The target is the translesion error-prone DNA polymerase V autoproteolytic subunit from Nostocales, possibly just one domain of it.

Target sequence: MSAGFPSPAQDYLDGKLDLNSYLIKHPAATFFMRMTGDAMVSAGIFDNDLLIVDRSIQPENNSIVIAVLNGELTVKKIIKNQQGTYIKSSLPNNKENNLEITEDIDFSIWGVVTKVIHELHR

Starting binder: QAREEFEDVAQAFLLAKNSRGSSSDNRVEMSDEQLEYIAQQYGVDAELTEILIDEDLTDEELEELFEELLEQLEQ

Structure prediction before any mutation:
């Protein structure tokens, strides 16, 4: 439904459970991205999941982020502690060490993943 | 404000497309739903947006297409 189309359904949604309001806290900074691969299944993110990404949020410890790493968009878990900020990939069968984020690494955070939508039936 | 949001989408789309040749098991792409939303929200040509979704374009072709879409935002 395009914006600006008045309808009884639109009025009915006011004051009720509104999934848009629940899922989208900062509309101008929120983007919808599609996951490819199984590297993040331990974080509950599966192939073909829809990721709701907010670019206005500062990542915290344990945040899941969309990052540009060596020119590629990837999904990473951020670990922040007293020693620094690190990235971690969660793989079911892979024991990855935390990689420290330093100026020598071509890494930037594009946005923070706030919700994952995993569709069980199409 | 709309231009900045659109440029963010374009950047992410180009980065995601460039990673498709990778064997990485940890990639993301801009969703079809996001591209359709941008076309509707900002009045850009939906046919050009469909070309982005359906075509296997080179980086130069994508940049030219995004420039065309950005020019439409100025109208």
């Amino acid at each position: 439904m395009s914006a600006g189309f008045p309808s009884p359904a639109q009025d009915y949604l006011d004051g009720k459970l509104d999934l848009n309001s629940y899922l989208i806290k900062h509309p101008a900074a929120t983007f919808f991205m599609r996951m490819t691969g199984d590297a993040m299944v331990s974080a509950g993110i599966f192939d073909n999941d829809l990721l709701i990404v907010d670019r206005s949020i500062q990542p915290e410890n344990n945040s899941i982020v969309i990052a540009v790493l060596n020119g590629e968009l990837t999904v990473k878990k951020i670990i922040k502690n007293q020693q620094g900020t690190y990235i971690k990939s969660s793989l079911p069968n892979n024991k990855e060490n935390n990689l420290e984020i330093t100026e020598d690494i071509d890494f930037s955070i594009w946005g923070v993943v706030t919700k994952v939508i995993h569709e069980l039936h199409r | 404000q709309a231009r900045e949001e659109f440029e963010d989408v374009a950047q992410a789309f180009l980065l995601a497309k460039n990673s498709r040749g990778s064997s990485s098991d940890n990639r993301v792409e801009m969703s079809d739903e996001q591209l359709e939303y941008i076309a509707q929200q900002y009045g850009v040509d939906a046919e050009l947006t469909e070309i982005l979704i359906d075509e296997d374009l080179t980086d130069e072709e994508l940049e030219e297409l995004f420039e065309e879409l950005l020019e439409q935002l100025e109208q």

All structures and binding effects here are computed rather than measured, and they may be mistaken.

## Step 1: Leucines in the loop and strand

What does D25->L + R27->L do to the starting binder? It underperforms in silico. Binder D25 originally hydrogen-bonds to the backbone of target D38 and A39, while binder R27 pairs backbones with target T36. With both leucines, the model cannot place the binder reliably, so the new contacts are unknown.

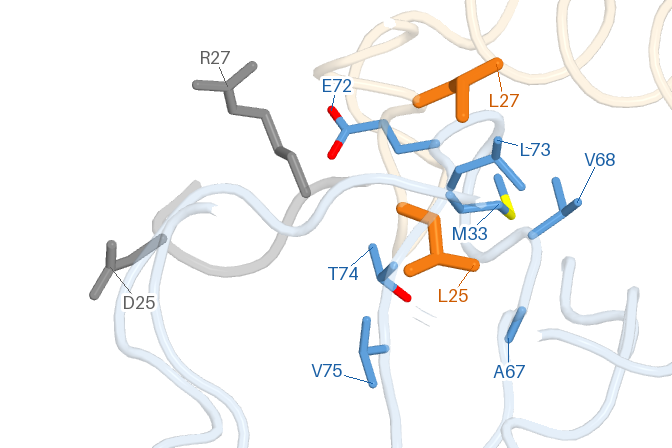
D25->L + R27->L, laid onto the earlier pose near target L73, T74 and V75, with old side chains gray, new ones orange and target residues blue. Only one of the repeated predictions is pictured each time, with dashes for its possible hydrogen bonds; the text counts only contacts that most of the models share.

## Step 2: Both helices and the strand

How does D8->K + E29->Y + Q34->I fare? It is a predicted loss, again without a dependable pose. Lysine reverses the charge that forms a salt bridge with target R55, and isoleucine cannot replace glutamine's side-chain hydrogen bond to the target F32 backbone. Either could matter, as could the tyrosine.

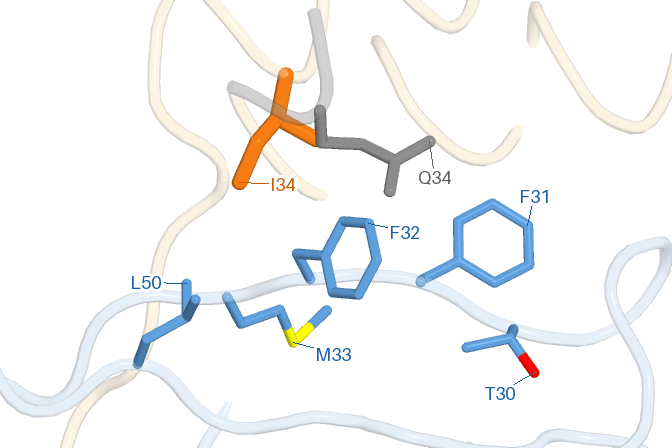
Q34->I beside target F31 and F32.

## Step 3: A branched strand residue

Does E29->I alone make a difference? The score is essentially unchanged, so the starting binder remains the template. Isoleucine keeps the backbone hydrogen bond with target R34 and also leans against that residue. Backbone pairing needs no particular side chain, which may explain the tolerance.

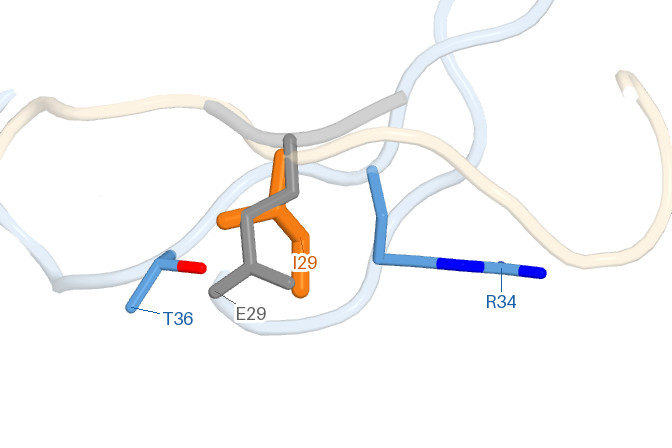
E29->I beside target R34 and T36.

## Step 4: The neighboring methionine

What about M30->I? The binder is far more likely to bind, by the model, and becomes the template. Methionine rests against target M33 and W110, whereas isoleucine only grazes M33. Elsewhere, binder A12 reaches target F31 and binder S19 bonds to the target L73 backbone, but both also appear in step 3 without benefit. The contacts leave the gain unexplained; perhaps the beta-branched side chain steadies the strand.

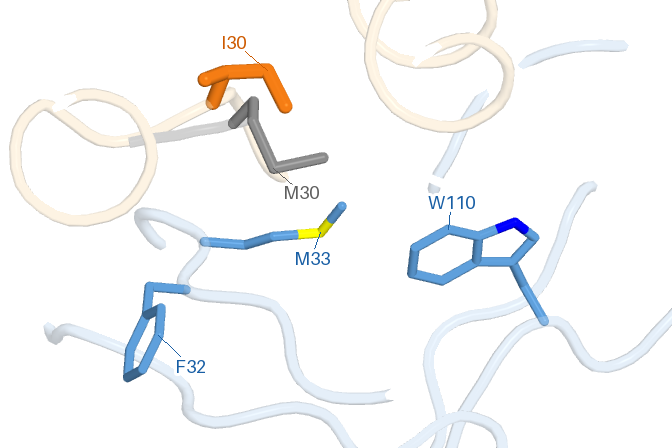
M30->I beside target M33 and W110.

## Step 5: An amide and an aromatic

Is Q11->N + E33->Y an improvement? The pair is expected to hurt. The shorter asparagine loses glutamine's hydrogen bond to target W110. Tyrosine still touches target L50 but gives up glutamate's salt bridge with target R34. Either lost polar link could be responsible.

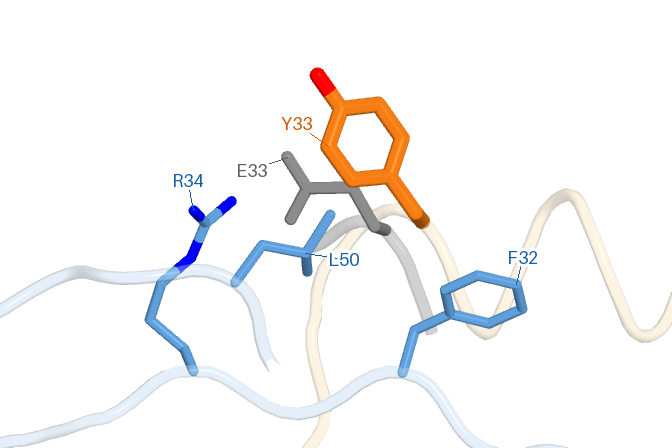
E33->Y among target F32, R34 and L50.

## Step 6: Just past the strand

What follows from S31->Q? It is inferior by the score. Serine's hydroxyl bonds to the target F32 backbone, and the residue touches target M33. Glutamine pairs with F32 through its own backbone and leaves M33, while binder Q11 loses its bond to target W110. A short polar side chain may fit this junction better.

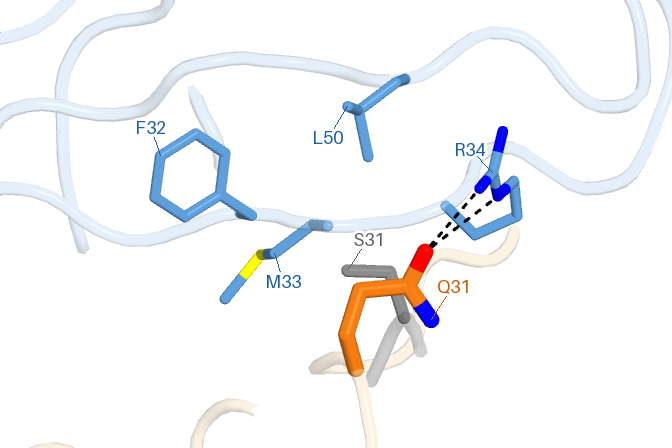
S31->Q beside target F32 and M33.

## Step 7: The first helix and the loop

Where does E5->L + A12->V + D25->Y lead? To a large predicted loss, with the binder's placement uncertain. Binder E5 touches target A28 in the template, and binder A12 nestles against target F31 and W110, where valine might crowd. Tyrosine also removes aspartate's bonds to the target backbone, so no single cause stands out.

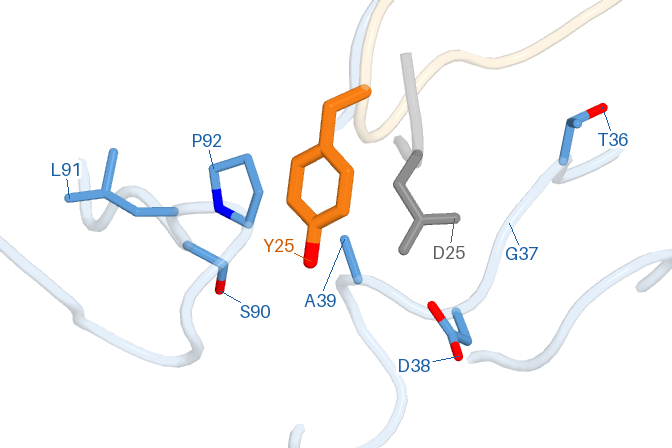
D25->Y near target G37, D38 and A39.

## Step 8: Two smaller residues

How does N26->G + S31->A compare? It is less likely to bind, by the model. Glycine keeps backbone pairing with target V75 but loses asparagine's side-chain bond there and its contact with target A39. Alanine lacks the hydroxyl that bonds to target F32, and binder D25 loses its backbone pairing with target D38. Both changes remove polar anchors, plausibly loosening the strand's ends.

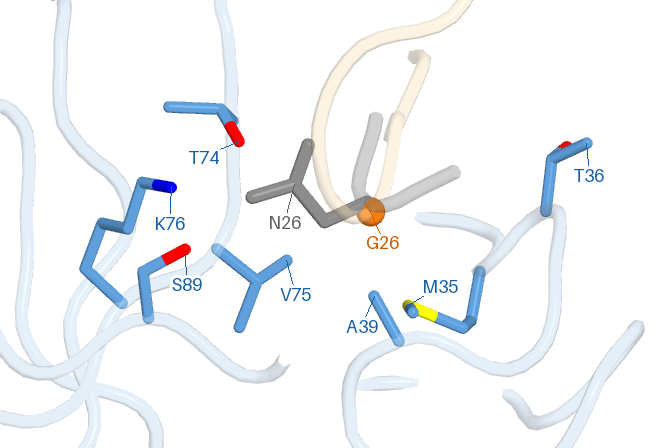
N26->G near target A39, T74 and V75.

## Step 9: Early in the first helix

Does E5->I matter? The prediction stays about level, and the template stands. Isoleucine touches target A28 just as glutamate does, suggesting that this spot accepts charged and hydrophobic residues alike.

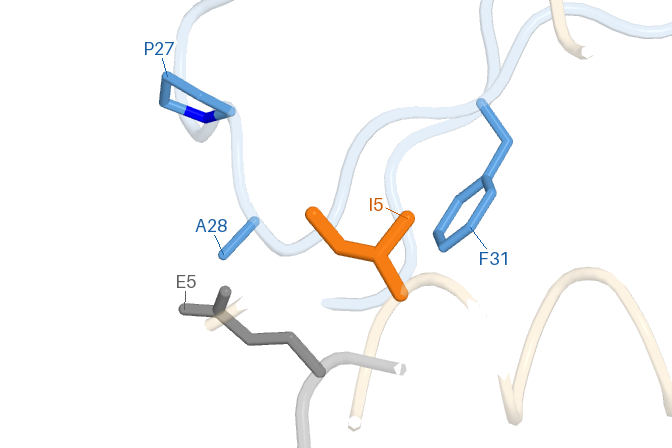
E5->I beside target A28 and F31.

## Step 10: Aromatics on the second helix

What comes of E33->Y + Q34->W? The variant underperforms in silico. Tyrosine adds contact with target F32 but again forfeits the salt bridge to target R34. Tryptophan stays against target F31 and F32, its hydrogen bond moving from the F32 backbone to that of target T30. Added aromatic surface apparently does not repay the original polar links.

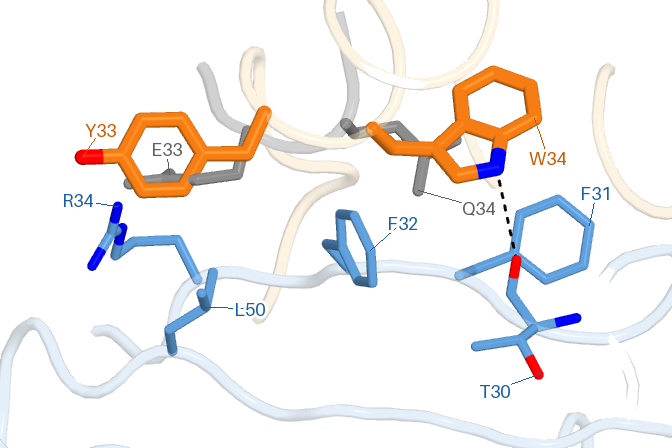
E33->Y + Q34->W among target F31, F32, R34 and L50.

## Step 11: The first helix and the strand

How does the model judge V9->A + N18->R + E29->D? This is a predicted gain, and all three changes enter the template. Alanine still meets target F31, arginine merely brushes target G71, and aspartate preserves backbone pairing with target R34. Elsewhere, binder D8 settles against target R55 and binder V28 shifts contact from target R34 to M35. These modest differences do not reveal which change helps.

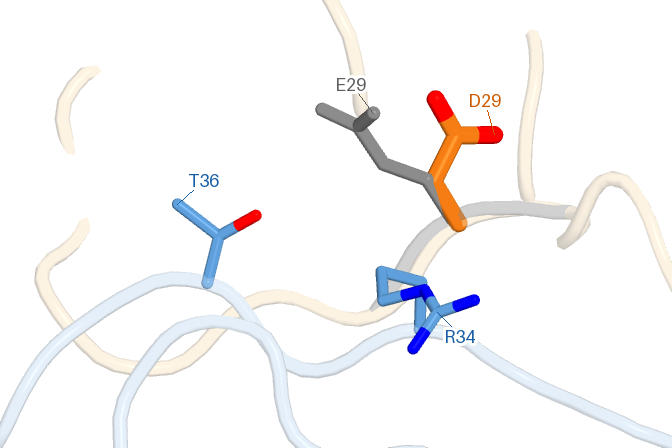
E29->D beside target R34 and T36.

## Step 12: The helix leucine

What is the effect of L15->A? It is expected to hurt badly. Leucine spans target V68 and L73, while alanine reaches only L73, and binder A12 loses touch with target F31. This isolated change suggests that the helix needs a sizable hydrophobic side chain to cover that greasy patch.

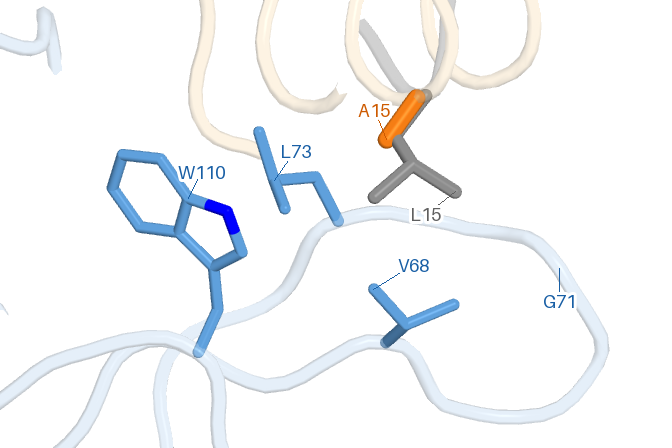
L15->A beside target V68 and L73.

## Step 13: Two glutamines

Does Q11->E + Q34->H pay off? It is inferior by the score. Glutamate keeps the hydrogen bond to target W110 and adds a salt bridge with target R55. Histidine reproduces glutamine's contacts with target F31 and F32. The contacts do not account for the decline, a reminder that an added salt bridge guarantees nothing.

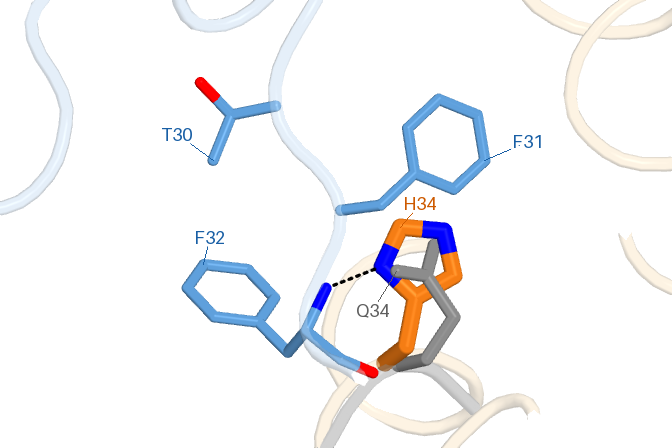
Q34->H beside target F31 and F32.

## Step 14: Glycine with histidine

What happens with N26->G + Q34->H? The binder is much less likely to bind, by the model. Glycine gains backbone pairing with target T36 but loses asparagine's side-chain bonds to target T74 and V75. Neighboring binder D25 no longer pairs backbones with target D38 and A39, and histidine here lacks the hydrogen bond to target F32. A rearranged loop may be part of the cost.

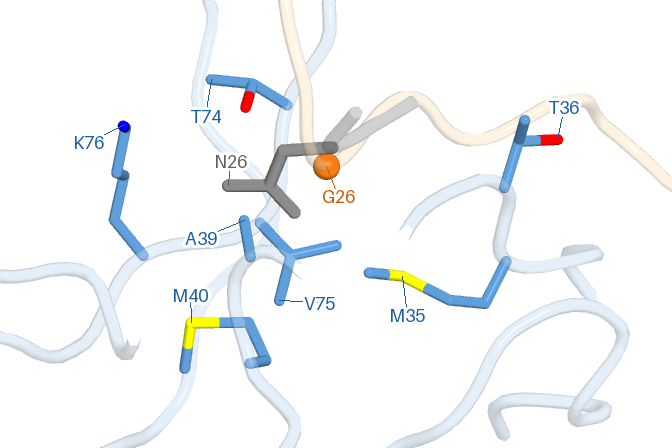
N26->G near target T36, T74 and V75.

## Step 15: Glycine with arginine

And E4->R + N26->G? It is a large predicted loss. Binder position 4 makes no lasting target contact with either residue, while glycine brings the same loop rearrangement as in step 14. Every variant carrying G26 does worse, which implicates the missing asparagine, although that change is never tested alone.

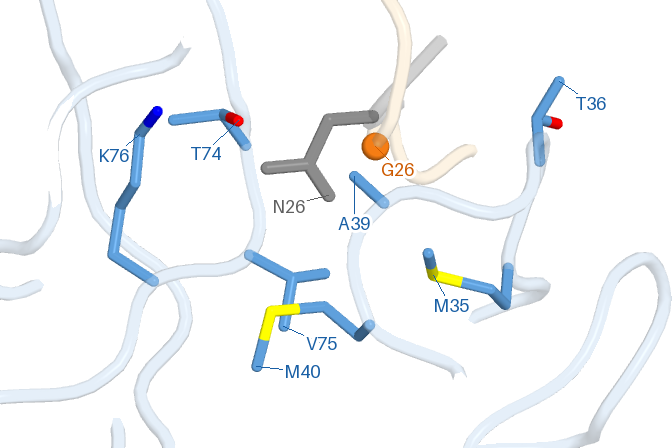
N26->G among target A39, T74 and V75.

## Step 16: Proline in the loop

How does D25->P perform? It roughly ties in silico and is not kept. Proline retains backbone pairing with target D38 and A39. It gives up aspartate's side-chain hydrogen bond but also removes a negative charge beside the acidic target D38, effects that may cancel.

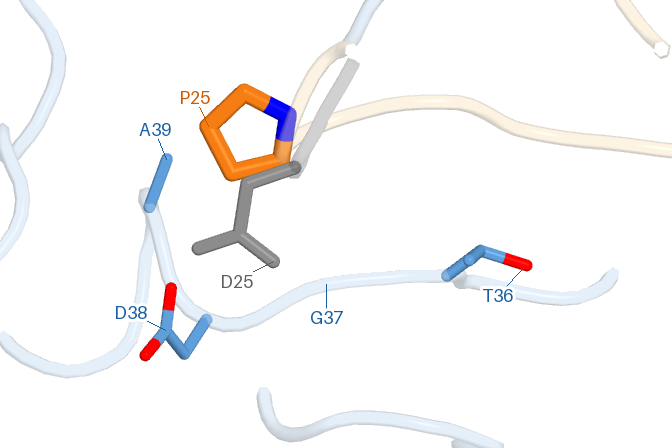
D25->P beside target D38 and A39.

## Step 17: Valine and glutamate

What does A9->V + D25->E bring? It outperforms the template in silico and replaces it. Valine, the starting residue, touches target F31 as alanine does. Glutamate keeps backbone pairing with target D38 and A39, though it loses the side-chain bond and still puts like charge near D38. The contacts offer no clear reason for the gain, and neither change can claim it alone.

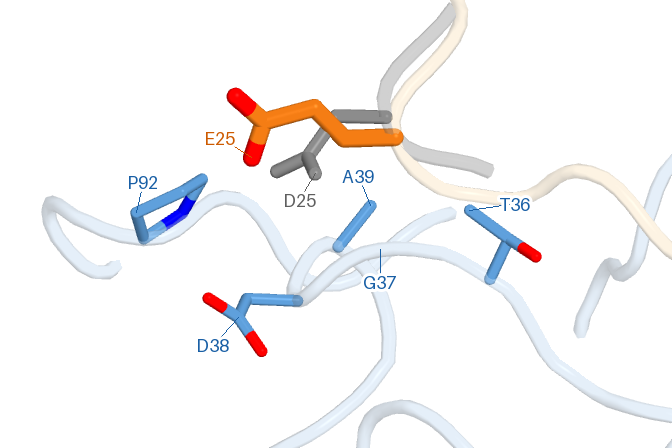
D25->E beside target G37, D38 and A39.

## What the predictions favor

The best design comes from step 17 and carries N18->R + D25->E + E29->D + M30->I. It is far superior to the start by the score, with a confidently modelled interface.

Final binder: QAREEFEDVAQAFLLAKRSRGSSSENRVDISDEQLEYIAQQYGVDAELTEILIDEDLTDEELEELFEELLEQLEQ

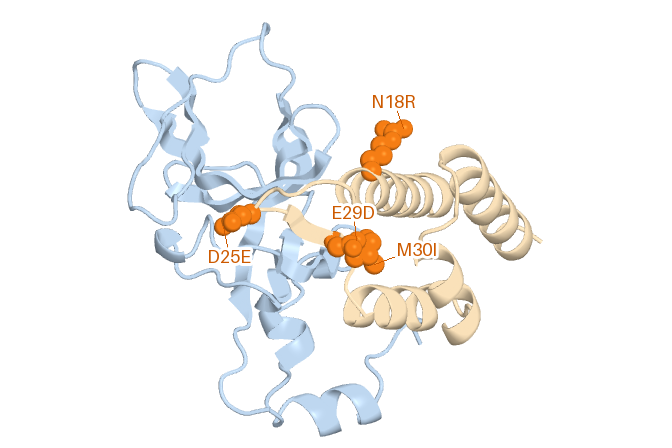
The final complex, with the target pale blue, the binder pale orange and side chains that differ from the start as orange spheres.

The predictions favor a binder strand whose positions 27, 29 and 31 pair backbones with target T36, R34 and F32. Binder V28 fits among target M33, M35, I66 and L73, and isoleucine is preferred over methionine at position 30. The first helix presents hydrophobic residues: V9 and a small A12 toward target F31, and especially L15 over target V68 and L73.

Polar binder residues frame this core. N26 bonds to target T74 and V75, S31 and Q34 bond to the target F32 backbone, and D8 and E33 form salt bridges with target R55 and R34. Binder positions 5, 25 and 29 allow some variety, with backbone pairing retained at 25 and 29 in the tolerated variants.

The predictions argue against shrinking binder L15 or lengthening S31 to glutamine. On evidence from combined changes only, they also disfavor glycine at 26 and trading the acid at 33 for tyrosine.